# Fitting a minibinder to an Isoptericola histidine kinase

The surface covered by this binder, on a histidine kinase from Isoptericola, ran from the exposed edge of a beta sheet, across the sheet's hydrophobic face, and along a neighboring helical stretch. The 87-residue minibinder met it with one short strand and three helices. All structures and binding outcomes here were computed, and none was measured.

Target sequence: MTTVPDDETLAKVLSRGDQASVGEFRVTVATDEWWWSDVVYEMHGFAPGEVVPTSDLVLAHSHPDDRQHAQAVLDEARCSEEPFAMIHRIVDAQGEGHVVATVGRGRCDDDGTVTEVTGYLLDLTTSVRHLASEEANASIQAAARSRRDIEQAKGVLMMVLGVDDDGAFQILRRLSNDTNTPLRVLAGWLMTSAREAETPSRDAVLAFLRGLEEHGAVESR

Starting binder: MISIYSFFSKEILKEILTGLEKFRETAKKFLEDDDDDDEDLEKLLEALEEIIELAKKIYNDYKDGNVDEDVVFEFIAKLADLNYYLN

A model of the two together, with the target as the first chain:
Amino acid sequence: MTTVPDDETLAKVLSRGDQASVGEFRVTVATDEWWWSDVVYEMHGFAPGEVVPTSDLVLAHSHPDDRQHAQAVLDEARCSEEPFAMIHRIVDAQGEGHVVATVGRGRCDDDGTVTEVTGYLLDLTTSVRHLASEEANASIQAAARSRRDIEQAKGVLMMVLGVDDDGAFQILRRLSNDTNTPLRVLAGWLMTSAREAETPSRDAVLAFLRGLEEHGAVESR
Amino acid sequence: MISIYSFFSKEILKEILTGLEKFRETAKKFLEDDDDDDEDLEKLLEALEEIIELAKKIYNDYKDGNVDEDVVFEFIAKLADLNYYLN
Repeated sequence: MTTVPDDETLAKVLSRGDQASVGEFRVTVATDEWWWSDVVYEMHGFAPGEVVPTSDLVLAHSHPDDRQHAQAVLDEARCSEEPFAMIHRIVDAQGEGHVVATVGRGRCDDDGTVTEVTGYLLDLTTSVRHLASEEANASIQAAARSRRDIEQAKGVLMMVLGVDDDGAFQILRRLSNDTNTPLRVLAGWLMTSAREAETPSRDAVLAFLRGLEEHGAVESR
Repeated sequence: MISIYSFFSKEILKEILTGLEKFRETAKKFLEDDDDDDEDLEKLLEALEEIIELAKKIYNDYKDGNVDEDVVFEFIAKLADLNYYLN
């Protein structure tokens, strides 16, 4: 028997990556109306809200070799709560190719009728090209340090702010998005600031976060 | 025929697997050649081995038509994690 992941679990499949690359979509089954988060617009080569998303647009942006299969997965999701996953290609409005991981599921109303499909997308293009590049070897030590720094920064936030592992990650992710700064860079800055404080504390972490705001890293609105 | 719970571009899956294997072999060589061996590199190598084994299983299962959905979700989750280590 297949256990259907809830929406929070599906979001976590992709949310541990760079949040600037994680998109969200919804499709209302009865009307075939789509909603896209800003990230999905950007993956397709549009400014947020520049077009009205439709099934025809989604298919037109699917790589020709992937189109029929991607269509079939989404059609099946309109009839089933079973979660789906794909790795597929899109071609954006400028003609650039992207490699995308998509997860999602159909959602039922109280009568058991699927009324909505929800899903999440992660753009893997840069990582796939990085793995294929002969120059990827120069960054192996950097990748190992990035992993360590991120995990340590999460630990600091967990202890200082009283959040769990997911909460700490979401704080870093939000800061990364708000400051337009890679999560690994923010983690490194937090750890450097914490080590330089004579008495690492809640106040030291809060001062660091406030410093980010004062330097204009959080500008939206 | 299409699996109703998963789809992979075979070309992209093969490209990802090949890239992961190259990255792993380079990490192994760096670990063996450098006396400044460190725990971070060993943990990265462990993560790469896990992702590679999942990719191989999916590649073989897809060919045989026996796709294990839990393996697919785990692979995508780990690949997403690797994504932010690499940018």

A script chose the mutations, always in the binder. Each variant was built on and compared with the best design up to that point, called the working design.

## The N-terminal strand and helix 3

The predicted interaction between the target and the Ile2Leu + Ile4Glu + Glu69Met + Ala80Gly variant suffered. No reliable bound structure emerged, so only the old contacts offered clues. Binder Ile4 had rested against target Glu76, which might repel a glutamate, while Ala80Gly removed a methyl group that had met target Leu14. The starting design stayed in place.

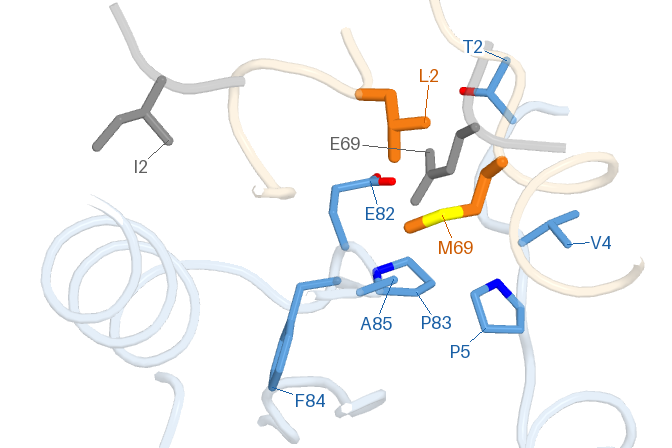
Glu69Met and Ile2Leu with target Glu82, Pro83 and Phe84; old side chains are gray, new ones orange and target residues blue. Each close-up shows one of several predicted models, with close polar atoms joined by dashes; the description keeps to bonds found in a majority of the models.

For Glu69Lys alone, the prediction was an improvement. Binder Glu69, on helix 3, had sat close to another negative charge, target Glu82. Lysine formed a salt bridge with that residue, and trading repulsion for attraction probably outweighed the lost contact between binder Ala77 and target Val13. This became the working design.

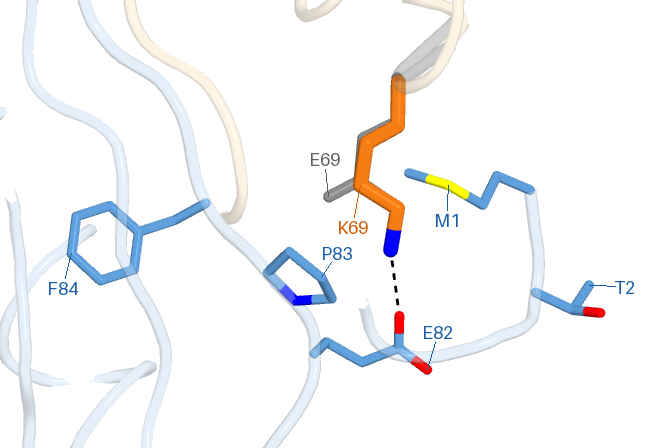
Glu69Lys with target Glu82, Pro83 and Phe84.

Next came Phe7Tyr + Asp81Tyr + Asn83His versus the working design: the variant was predicted to bind tighter. On the binder's strand, Tyr7 kept the backbone pairing with target Ala85 and Ile87 and added a hydrogen bond to target Asp66, a natural partner for a hydroxyl. On helix 3, Tyr81 replaced a salt bridge to target Arg16 with packing, and His83 reached target Leu122 while retaining a hydrogen bond to Ser127. All three were carried forward, their separate contributions unknown.

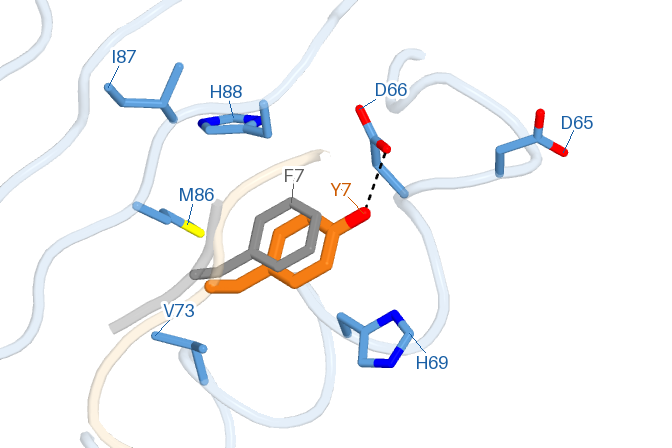
Phe7Tyr with target Asp66, His69 and His88.

The binder bearing Ile2Pro + Tyr5Leu + Phe30His + Ile76Ala was predicted to stick far worse than the working design. Binder Ile76 had nestled among target Val13, Ala85, Ile87 and Val103, a hydrophobic patch that alanine was probably too small to fill. Leu5 lost tyrosine's hydrogen bond to target Glu76, Pro2 left target His69, and His30 met target Ala144 instead of the patch around Ile140. The whole binder shifted, and the mutations were dropped.

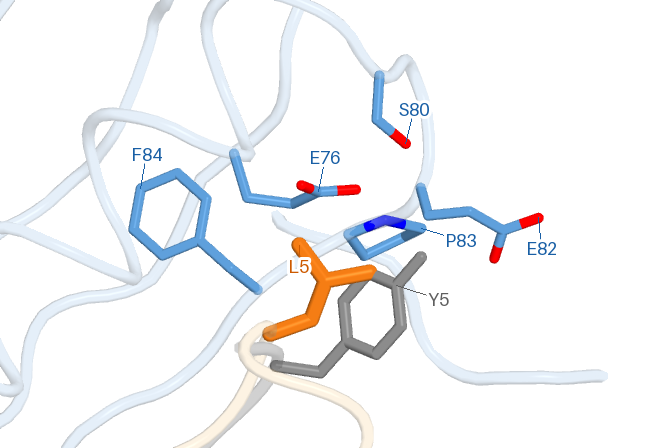
Tyr5Leu with target Glu76, Glu82 and Phe84.

## The helices and the loops flanking the strand

Of the two, the working design and the Leu20Asp variant, the better predicted binder was by far the working design. Leu20, on helix 1, had lain against target Leu131, and with aspartate there the binder had no trustworthy placement. A charge at this greasy site would be costly to bury, and might also have disturbed the binder's own fold.

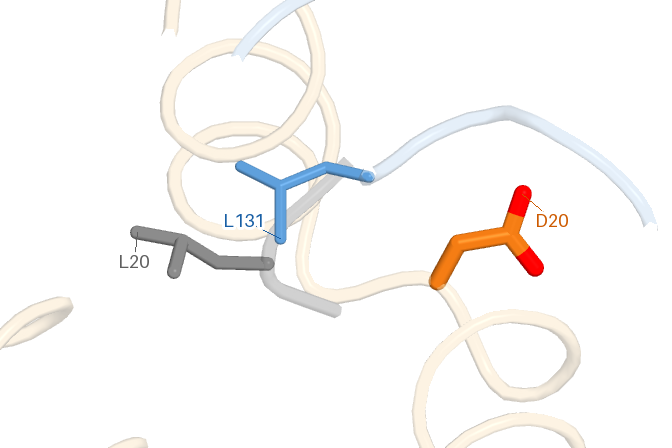
Leu20Asp with target Leu131, the variant laid onto the earlier design's pose.

With Tyr5Val + Ser9Thr + Tyr81Phe, the modelled interaction suffered badly. Binder Tyr5 and Ser9 had pinned both ends of the strand through backbone hydrogen bonds to target Ala85 and Ile87. Both links disappeared, as did hydrogen bonds to target Glu76 and Arg89, suggesting a loosened strand pairing. On helix 3, Phe81 only grazed target Arg16. The variant was discarded.

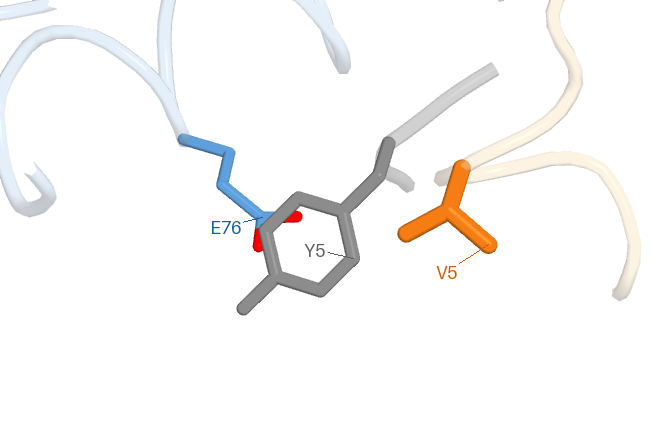
Tyr5Val with target Glu76, the old binder laid onto the new pose.

Phe30Val + Asp40Arg + Val72Leu + His83Met amounted to a predicted setback. Asp40, on helix 2, had formed a salt bridge with target Arg148, which another arginine could not do. Met83 gave up the hydrogen bond to target Ser127, and the smaller Val30 held target Ile140 but lost Asn137 and Gln141. Leu72 did gain packing on target Ala85 and Ile87 as the binder shifted, but none of the set was kept.

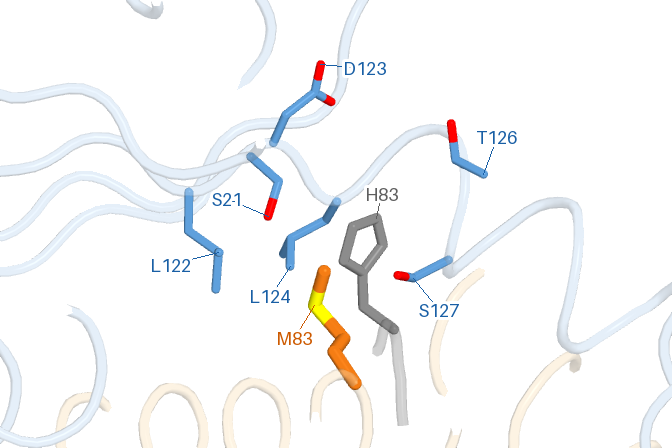
His83Met with target Leu122, Leu124 and Ser127.

Set against the working design, Ile4Lys + Tyr5Phe + Ser6Val + Lys43Gly was computed to bind tighter. Phe5 lost the hydrogen bond to target Glu76, yet its ring stayed against Glu76 and Glu82 and also reached Ser80 and Phe84. Lys4 lay against target Glu76, where its positive charge may have helped, although no salt bridge appeared. Binder Val6 and Gly43 made only glancing contact. All four entered the working design.

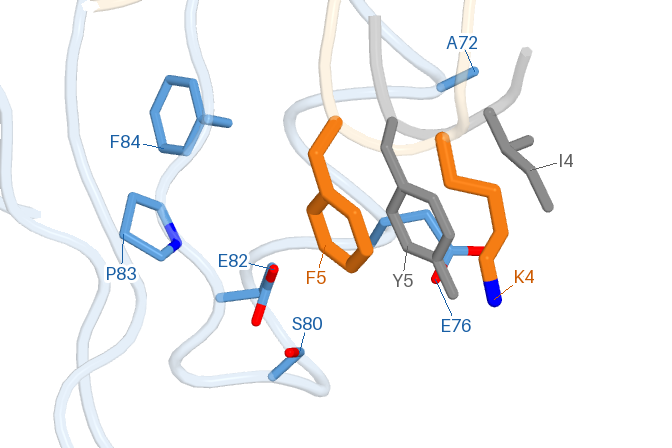
Tyr5Phe and Ile4Lys with target Glu76, Ser80, Glu82 and Phe84.

## Along the target's helical stretch

A binder carrying Lys22Gln + Thr26Ser + Ala27Pro + Asp37Glu was expected to hold the target less well than the working design. Gln22 lost a salt bridge to target Glu134, Ser26 lost a hydrogen bond to target Asn137, and neither Ser26 nor Pro27 kept the packing on target Ile140. Proline, which lacks a backbone NH, may also have distorted helix 1, and the binder shifted. Position 37 had no lasting target contact in either form.

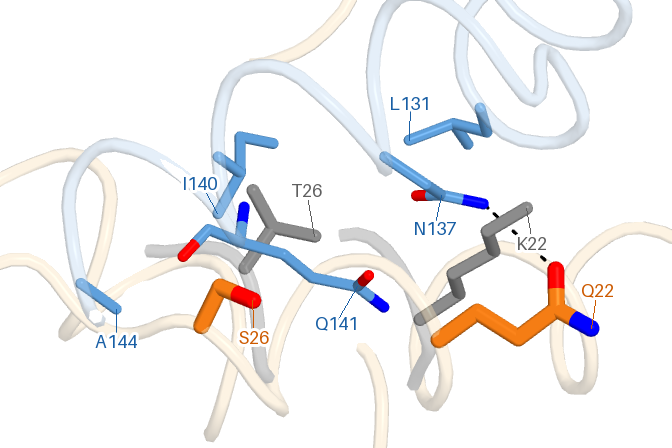
Thr26Ser and Lys22Gln with target Asn137, Ile140 and Gln141, the old binder laid onto the new pose.

Between the working design and Gly43Ser + Tyr81Ile + Asn87Pro, the prediction favored the working design. Binder Tyr81 had by now settled against target Phe169, with a hydrogen bond to Lys154, and the shorter, nonpolar isoleucine kept neither contact. At the C-terminus, Pro87 exchanged hydrogen bonds to target Ser127 and Arg184 for packing on His130, Ser139 and Ala142. A new hydrogen bond from Ser43 to target Arg147 apparently did not make up the difference.

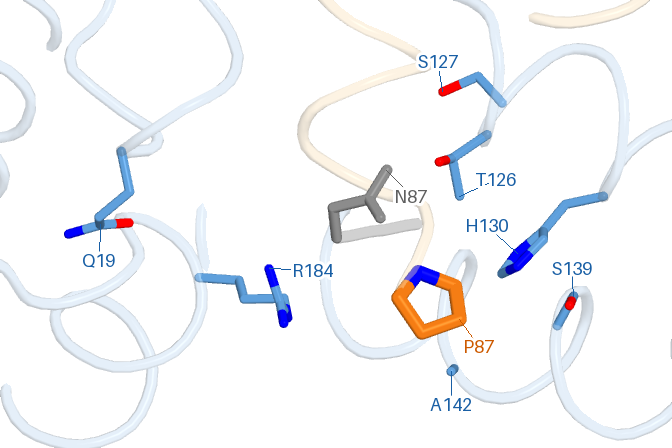
Asn87Pro with target Ser127, His130, Ser139 and Arg184.

## The sheet edge and the helical contacts beside it

The computed interaction of Phe5Leu + Tyr7Trp + Leu44Met + Asn87Ala with the target suffered. Backbone pairing along the strand survived, but Trp7 did not reproduce tyrosine's hydrogen bond to target Asp66, Leu5 no longer reached target Ser80, and Ala87 lost the hydrogen bond to target Ser127. These losses plausibly outweighed the added contact between Met44 and target Ala143, and the working design stood.

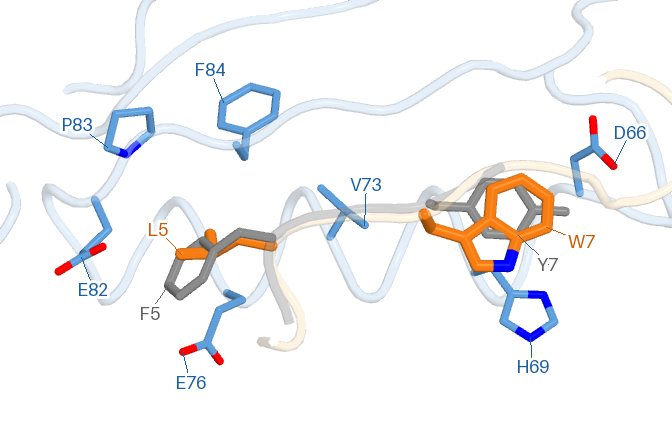
Tyr7Trp and Phe5Leu with target Asp66, His69, Glu76 and Phe84.

The predicted result for Phe8Val + Ile12Ala + Phe23Gly + Leu44Ile was an improvement. Val8 still covered target Ile87, Ala12 sat against target Ile87, His88 and Arg89, and binder Ser9 gained a hydrogen bond to target Asp66. Smaller side chains may have let this corner fit more closely. On helix 2, Ile44 extended its contact from target Ala144 to Ala143 and Arg147.

Meanwhile, Gly23 surrendered the ring's packing on target Leu131, Ala136 and Ile140. Binder Leu20 also lost contact with Leu131, hinting that the earlier aspartate had done more harm than simply removing that contact. The four mutations were carried forward together.

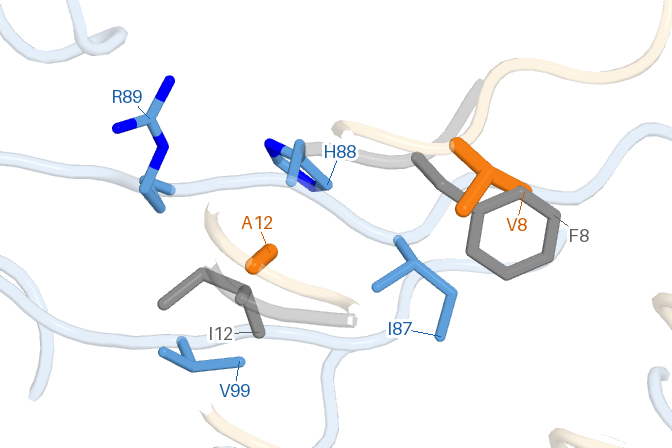
Ile12Ala and Phe8Val with target Ile87, His88, Arg89 and Val99.

Then came Tyr7Phe + Gly19Ala + Thr26Asp + Phe73Ala versus the working design: they were predicted to bind about the same. Phe7 lost the hydrogen bond to target Asp66 but added packing on Ala70 and Met86, and Ala19 met target Val128 and Leu131. Asp26 lost its hold on target Asn137 and Ile140, while Ala73 vacated a broad patch including target Pro83, Phe84 and Val103. Gains may have offset losses, though the contacts did not explain why removing that ring was tolerated. The working design was retained.

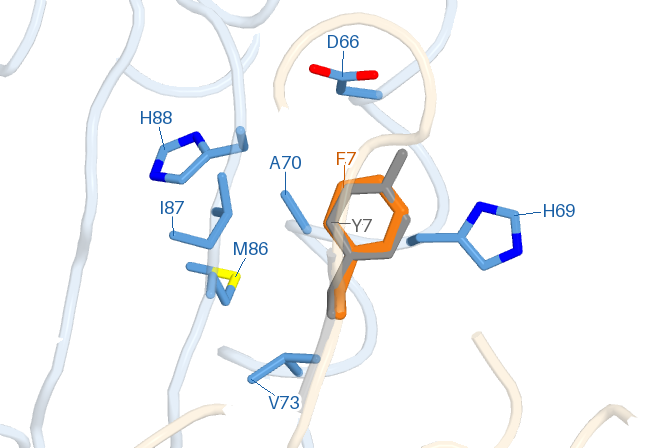
Tyr7Phe with target Asp66, His69, Ala70 and Met86.

The binder bearing Val6Phe + Tyr7Phe + Ser9Lys + Leu41Lys was modelled as sticking worse than the working design. Ser9 had hydrogen-bonded to target Asp66 and Arg89. Lysine kept the backbone pairing but lost both of those bonds and brought a positive charge close to Arg89, a likely penalty. Phe7 again lacked the bond to Asp66, while binder positions 6 and 41 remained at the fringe of the interface.

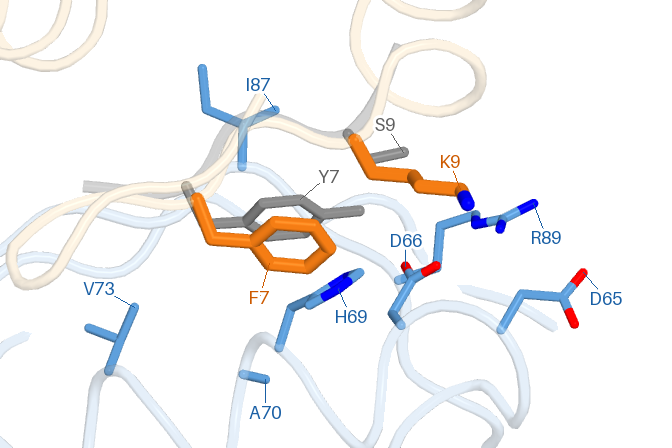
Tyr7Phe and Ser9Lys with target Asp66, His69, Ile87 and Arg89.

Of the working design and Tyr7Gly + Leu41Phe + Tyr85Ser + Leu86Ser, the stronger predicted binder was the working design. Gly7 preserved the backbone hydrogen bonds but had no ring to lay against target Asp66, His69 and His88. On helix 3, Ser85 lost packing on target Ala143, Arg147 and Ile150 and a hydrogen bond to Glu151, and Ser86 scarcely reached the surface that leucine had covered. New packing by Phe41 around target Ile140 seemingly could not replace three large side chains.

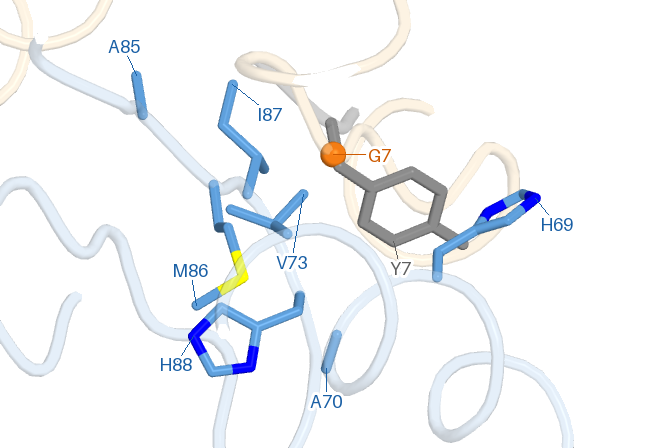
Tyr7Gly with target His69, Ala85, Ile87 and His88.

With Ser9Asp + Leu41Ile + Phe73Ile + Ala80Val, the predicted interaction was essentially unaffected. Asp9 formed a salt bridge with target Arg89 but sat near the negative Asp66, so attraction and repulsion may have cancelled. Ile73 lost the ring's packing, Val80 gained contacts with target Leu122 and Phe169, and Ile41 stayed peripheral. These mutations were not adopted.

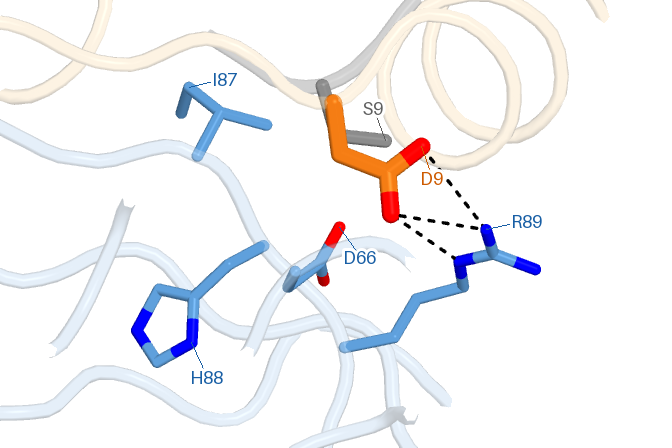
Ser9Asp with target Asp66, Ile87, His88 and Arg89.

## The whole interface

The best design overall was the one completed by Phe8Val + Ile12Ala + Phe23Gly + Leu44Ile. It also carried Ile4Lys, Tyr5Phe, Ser6Val, Phe7Tyr, Lys43Gly, Glu69Lys, Asp81Tyr and Asn83His. It was predicted to bind far better than the start, with a confidently modelled interface.

Final binder: MISKFVYVSKEALKEILTGLEKGRETAKKFLEDDDDDDEDLEGILEALEEIIELAKKIYNDYKDGNVDKDVVFEFIAKLAYLHYYLN

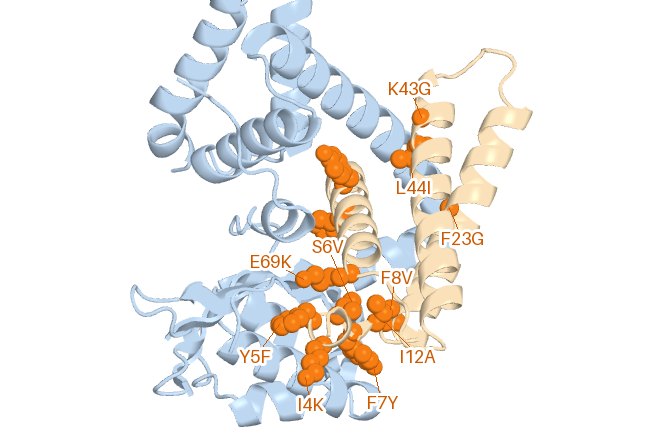
The final complex, with the target pale blue, the binder pale orange and side chains that differ from the start as orange spheres.

At the sheet edge, the predictions favored a binder whose backbone paired with target Ala85 and Ile87, supported by phenylalanine at binder position 5 and tyrosine at 7, although phenylalanine at 7 was tolerated in one combination. Serine suited position 9, between the opposite charges of target Asp66 and Arg89, and smaller residues fitted at 8 and 12. Lysine at 69, facing target Glu82, was the only gain traced to a single mutation.

Across the sheet face and helices, the predictions favored hydrophobic side chains at binder positions 30, 44, 76 and 86, tyrosines at 81 and 85, an acid at 40 opposite target Arg148, and a hydrogen-bonding residue at 87. These preferences were inferred from grouped mutations, and binder Phe73 appeared replaceable despite its broad contacts. The clearest thing to avoid was aspartate in place of Leu20. More tentatively, the predictions argued against placing unbalanced like charges together, putting proline within helix 1, trimming the side chains at 76, 85 and 86, and loosening either end of the paired strand.